Mutations in a minibinder against a TRCF domain-containing protein

The starting design was a helical minibinder of 89 residues, modelled with its second, third and fourth helices against a TRCF domain-containing protein from Cyanophyceae. Structures and outcomes were computed, not measured, with each mutation judged by the score of its predicted interface.

Target sequence: ELRGKILPEVADTELQLPRLVAFIPDIYMAEETKINAYLTLAKVKSKEEILKLAAVWEGLYGALPEETQVLLRVMELKLVARKVGVFHIYASEDGRDLFLESKLTDSLWELLHAKIPIEFYYRFSFEKGKIKITSLALLPGDKQVHFLIEWLGCFLN

Starting binder sequence: MLEEFLKFFKEMLKEGENLSQEEKYEKIEELMEFQGKLLRELLERIKKGDGKAKEEFERFKKFMDENFEEFKELYGGDDEAMEIYFMGR

Folding the sequences together gives this model.
């Protein structure tokens, strides 16, 4: 149903989520290795590449720490968000609400909004490309990321 | 169905101080189920052009906004409570 839509892709997506804990701990990788790992991660272009990178890291360094698993999901979110036209995701100053700035049109917004279950539908609003989701930023950062991947990803399936 | 929902919500707020944490989770689940039923009914009527349903939807939104801080104080004490409220179980 969303197949064949022309999406207003953007080059980058910036995330500023206060409750997001996403990094490679020093105990998992030494500093020089960690720098190279971040550079490699920044260049991935697909979920498949993220999965391959995760497997390489597990083979070399052991099971992925929880914070590193979140980091990989953050990269997945950035890939999805870029494709659908979301370039900035941030929380309100009081940490309550989530905002997504985008190049989405009203018609594309309506398709995305229709995917929200009815009991949550009223929490989502849109004005001139800016999506507001009331109180979502109160969730743990990894849950916010998970939700956004699934919701925005509706355009890409 | 709106007036019944609003009454339910107000009773939840009155009860909040006296509930265990598990009872609070159960109440939030009840709230979300009732809210879903209400909003399905309102959305259907709005699609048919019912102006009364649109007014009821606006009343619902205003009511929830006005009461959110009290709800959060009584029921939003941990991440699981907020997850149920925002995502369901």
């Amino acid at each position: 149903e969303l197949r064949g839509k022309i999406l207003p892709e953007v080059a980058d997506t910036e995330l500023q989520l206060p409750r997001l804990v996403a990094f490679i701990p020093d105990i998992y990788m030494a500093e020089e290795t960690k720098i190279n790992a971040y550079l490699t991660l920044a260049k991935v272009k697909s979920k498949e590449e993220i999965l391959k990178l995760a497997a390489v890291w597990e083979g070399l360094y052991g099971a992925l720490p929880e914070e590193t698993q979140v980091l990989l999901r953050v990269m997945e979110l950035k890939l999805v968000a870029r494709k659908v036209g979301v370039f900035h995701i941030y929380a309100s100053e009081d940490g309550r609400d989530l905002f997504l700035e985008s190049k989405l049109t009203d018609s594309l917004w309506e398709l995305l909004h229709a995917k929200i279950p009815i009991e949550f539908y009223y929490r989502f609003s849109f004005e001139k490309g800016k999506i507001k989701i009331t109180s979502l930023a109160l969730l743990p950062g990894d849950k916010q990321v998970h939700f956004l991947i699934e919701w925005l990803g509706c355009f890409l399936n | 169905m709106l007036e019944e929902f609003l009454k339910f919500f107000k009773e939840m707020l009155k009860e909040g101080e006296n509930l265990s944490q598990e009872e609070k989770y159960e109440k939030i689940e009840e709230l979300m189920e009732f809210q879903g039923k209400l909003l399905r009914e309102l959305l259907e009527r709005i699609k048919k052009g019912d102006g009364k349903a649109k007014e009821e939807f606006e009343r619902f939104k205003k009511f929830m906004d006005e009461n959110f801080e009290e709800f959060k104080e009584l029921y939003g004490g941990d991440d699981e409570a907020m997850e149920i409220y925002f995502m369901g179980r």

Binder helix 2 lay along target I118, E119 and F120. Helix 3 gathered around target Y122 and reached R96 and L138, while helix 4 covered target R123, L136 and L139. The best design at any point served as the template for further mutations.

The first design carried L43E/F60Y. Binder L43 had rested on target I118, and F60 on target Y122. By the score it was far inferior to the template. No reliable pose emerged, so new contacts could not be read. Both mutations made hydrophobic contacts more polar, and either could have been responsible.

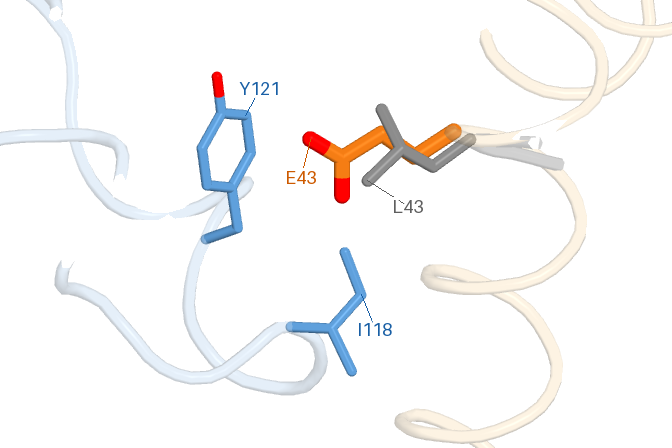
L43E overlaid on the earlier pose, with the old side chain in gray, the new one in orange, and target I118 and Y121 in blue. Each close-up shows one of several predicted models, with close polar atoms joined by dashes; only those that persist from model to model count as bonds in the text.

L39R put a long, positive side chain where the binder's leucine had touched target I118 and E119. This design scored as far inferior and could not be placed with confidence. Despite the nearby glutamate, the site probably needed nonpolar packing more than an opposite charge.

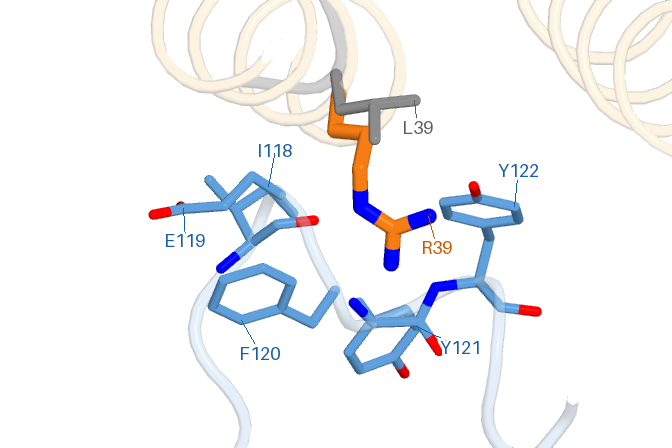
L39R superimposed on the earlier pose, beside target I118 through Y122.

Y85F removed the hydroxyl from a binder tyrosine that hydrogen-bonded to target Y122 and met R123 through packing and a backbone hydrogen bond. The score was essentially unchanged, and the template was kept. Phenylalanine preserved the R123 contacts without the bond to Y122, suggesting that the hydroxyl added little.

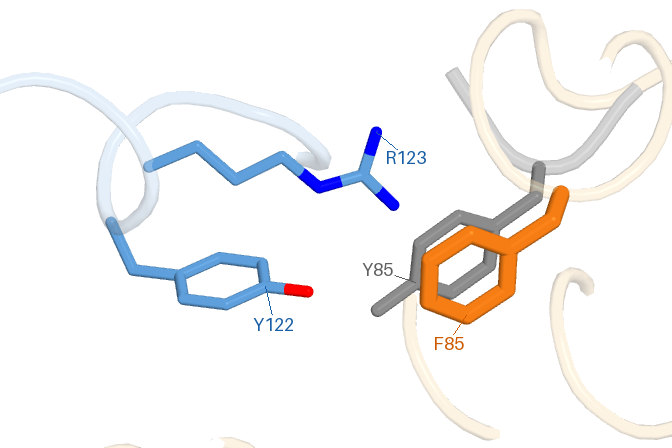
Y85F with target Y122 and R123.

L39E/Y85H changed both the binder leucine on target I118 and E119 and the tyrosine on target Y122 and R123. The pair proved far inferior by the score, with no dependable pose. An acid beside E119 may have been repelled, although its effect could not be separated from the histidine's.

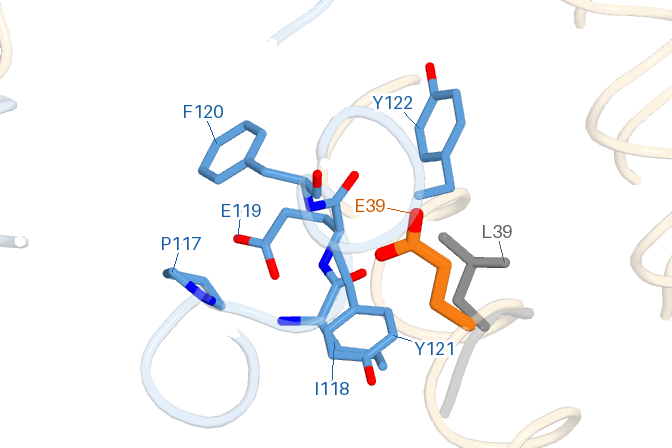
L39E placed on the earlier pose, near target P117 through Y122.

K72L replaced a helix 3 lysine that leaned on target L138. The design was superior by the score and became the template. Binder L72 reached both L138 and L139, and a nonpolar side chain plausibly suited these target leucines better. Elsewhere, binder D79 switched its salt bridge from target R19 to K143, and D65 gained a backbone hydrogen bond with target R96.

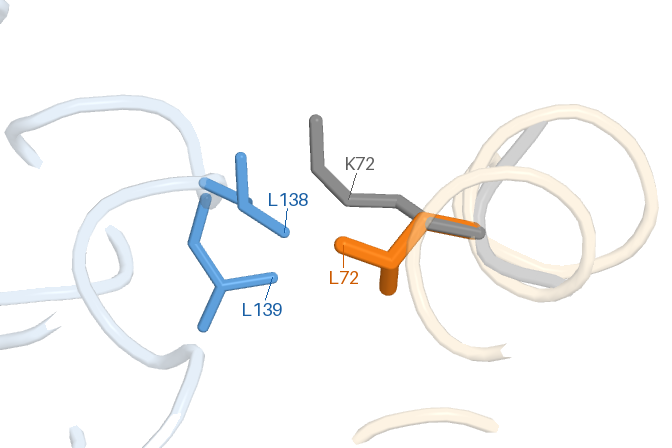
K72L against target L138 and L139, with the old binder overlaid on the new pose.

L39F offered an aromatic ring in place of the leucine on target I118 and E119. It came out inferior by the score. The ring kept those contacts and added target Y122, but binder L72 lost touch with target L138. The extra bulk may have disturbed the fit farther along the interface.

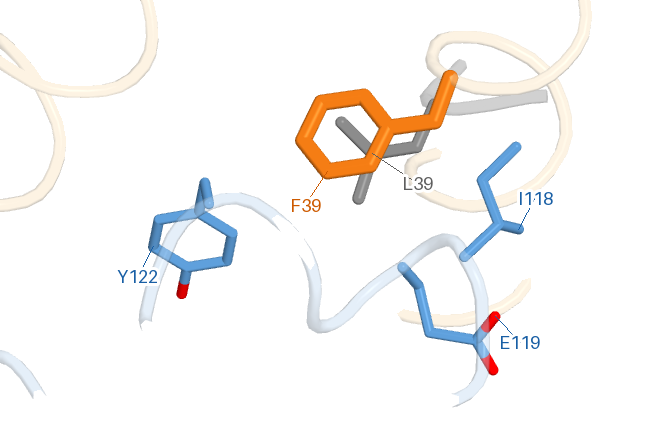
L39F among target I118, E119 and Y122.

L43Y/M87L altered binder L43, on target I118, and M87, which by then lay against target F147, E150 and W151. The score rated this design far superior, and both mutations were carried forward. Y43 added target Y121, while L87 kept the methionine's partners. Binder D65 also formed a salt bridge with target R96, and E83 met target H146. Either the tyrosine's reach or the less flexible leucine's fit against the aromatic rings could have helped.

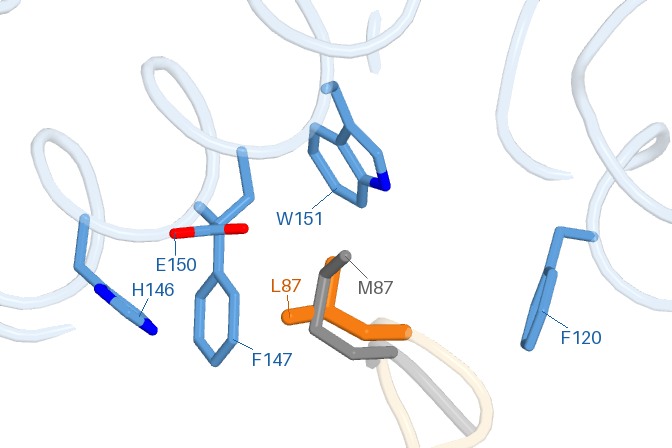
M87L with target H146, F147, E150 and W151.

D65R reversed the charge of the binder aspartate that held target R96 by a salt bridge and a backbone hydrogen bond. Superior by the score, this became the new template. R65 retained the backbone bond, lay against R96 and formed salt bridges with target D94 and D97. Pairing with the loop's acids apparently outweighed the closeness of another positive charge.

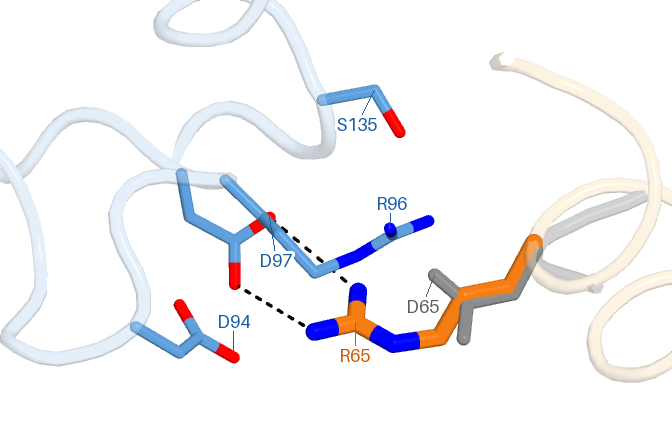
D65R beside target D94, R96 and D97.

R65I/F86Y exchanged that arginine, on target D94, R96 and D97, and added a hydroxyl to binder F86. The phenylalanine had nestled against target L136, L139 and F147, with a backbone hydrogen bond to W151. The result was far inferior by the score. I65 kept only the backbone bond to R96, and Y86 kept the packing but lost the W151 bond. Lost salt bridges and a hydroxyl in nonpolar surroundings were both plausible costs.

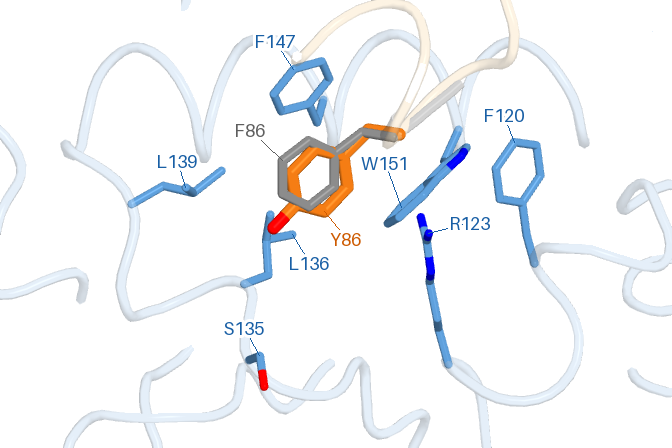
F86Y among target L136, L139, F147 and W151.

D79Y/F86I replaced the binder aspartate paired with target K143 and the ring lying on target L136, L139 and F147. The score marked it far inferior. Y79 touched K143 without a salt bridge, I86 reached only L139, and binder R65 lost its bridge to target D94. Isoleucine probably underfilled the site, though the missing charge at 79 may also have mattered.

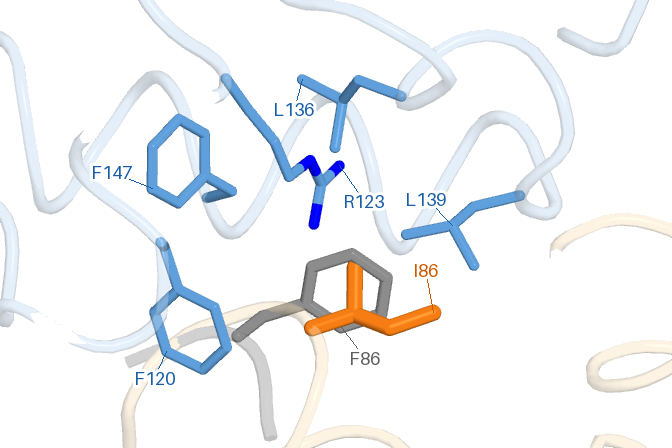
F86I with target L136, L139 and F147.

F86M changed only the binder phenylalanine on target L136, L139 and F147. This design was also far inferior by the score. Methionine touched target R123, S135, L136 and L139 but lost F147 and the W151 bond, and several helix 3 contacts disappeared. Hydrophobicity alone seemed insufficient, and the flat, rigid ring may have helped seat the whole binder.

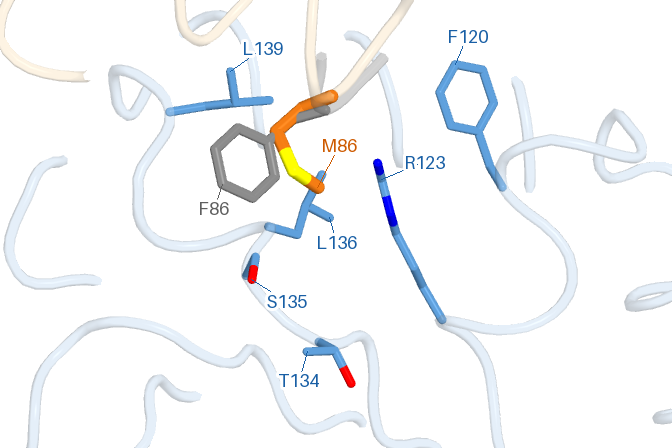
F86M near target R123, S135, L136 and L139, with the old binder superimposed on the new pose.

L72A/Y85Q shortened the binder leucine on target L138 and L139 and replaced the tyrosine on target R123. Against the template it scored as far inferior. The pose shifted, A72 had no consistent partner, and Q85 lay on target F120 instead. Losing either the leucine's packing or the aromatic ring could have unsettled the binder.

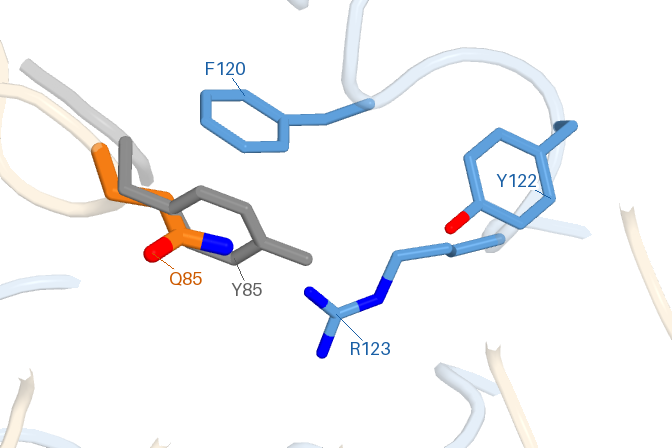
Y85Q with target F120, Y122 and R123.

R40K swapped one positive residue for another where binder helix 2 touched target I118. By the score, the design was far inferior. Lysine still touched I118, so the contacts did not explain the drop.

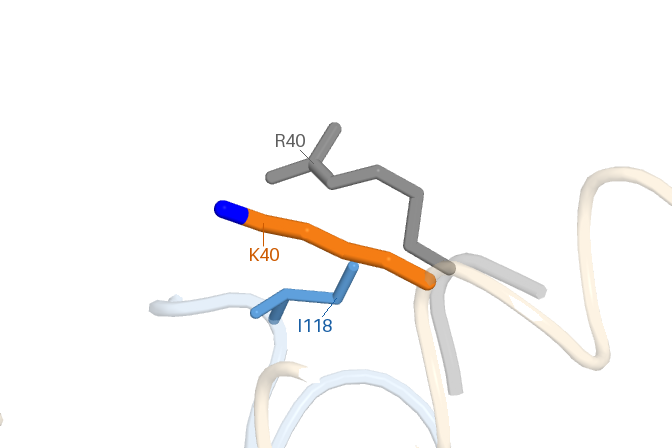
R40K next to target I118.

Y43L restored the original leucine in place of the binder tyrosine on target I118 and Y121. The two designs were comparable by the score, and the template kept Y43. Leucine touched only I118, so the Y121 contact appeared dispensable. This pointed to M87L as the likely source of the earlier joint gain.

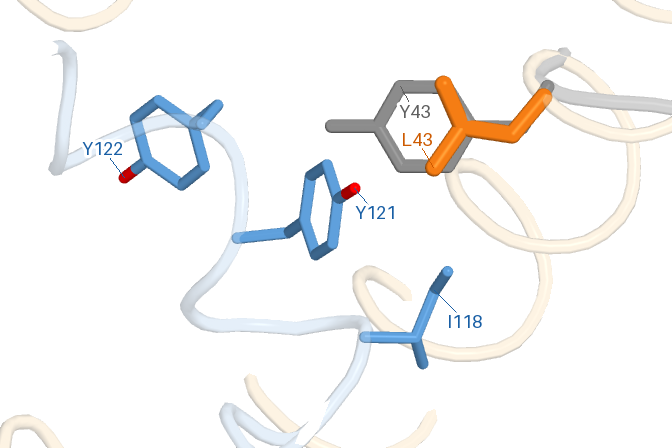
Y43L with target I118, Y121 and Y122.

F57Y/M64E changed two helix 3 residues near target Y122, which F57 pressed against and M64 only grazed. The design was superior by the score, and both mutations were kept. Y57 retained the packing and hydrogen-bonded to the backbone of Y122, while E64 settled against the same residue. Binder Q35 moved its hydrogen bond from target E119 to Y122, and binder F86 traded its backbone bond with target W151 for one with R123. Fuller engagement of Y122 probably helped, but neither mutation was tested alone.

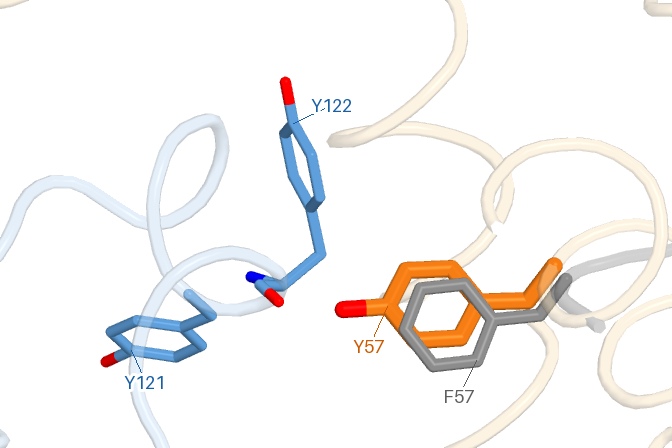
F57Y beside target Y121 and Y122.

That design, carrying L43Y/F57Y/M64E/D65R/K72L/M87L, was the best overall. It was far superior to the start by the score, and its interface was predicted with confidence.

Final binder sequence: MLEEFLKFFKEMLKEGENLSQEEKYEKIEELMEFQGKLLRELYERIKKGDGKAKEEYERFKKFERENFEEFLELYGGDDEAMEIYFLGR

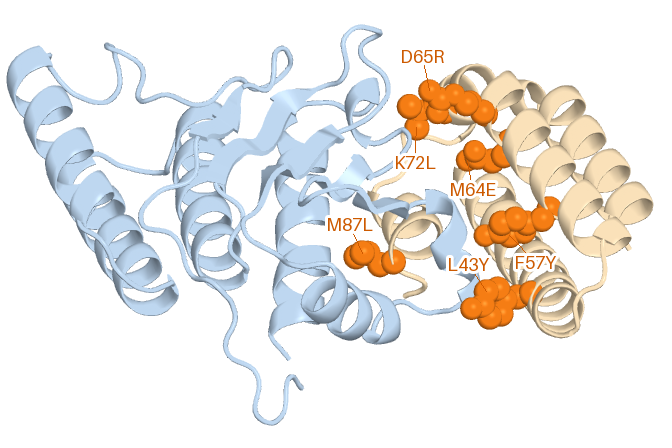
The final complex, with the target in pale blue, the binder in pale orange, and side chains that differ from the start as orange spheres.

Taken together, the predictions favored closely fitted nonpolar side chains on the target surface formed by L136, L138, L139, F147 and W151: leucine at binder 72, phenylalanine at 86 and probably leucine at 87. At binder 85, tyrosine and phenylalanine served about equally against target R123. Along target I118 and E119, they favored leucine at binder 39 and arginine at 40, with either leucine or tyrosine at 43. They also favored arginine at binder 65, facing target D94 and D97, and the Y57/E64 pair around target Y122.

The changes to avoid, for predicted binding, were arginine or an aromatic ring at binder 39, lysine at 40 and methionine at 86. Acids at 39 or 43, tyrosine or isoleucine at 86, alanine at 72, and histidine or glutamine at 85 also looked unfavorable, as did F60Y, R65I and D79Y, although each was seen only alongside another mutation.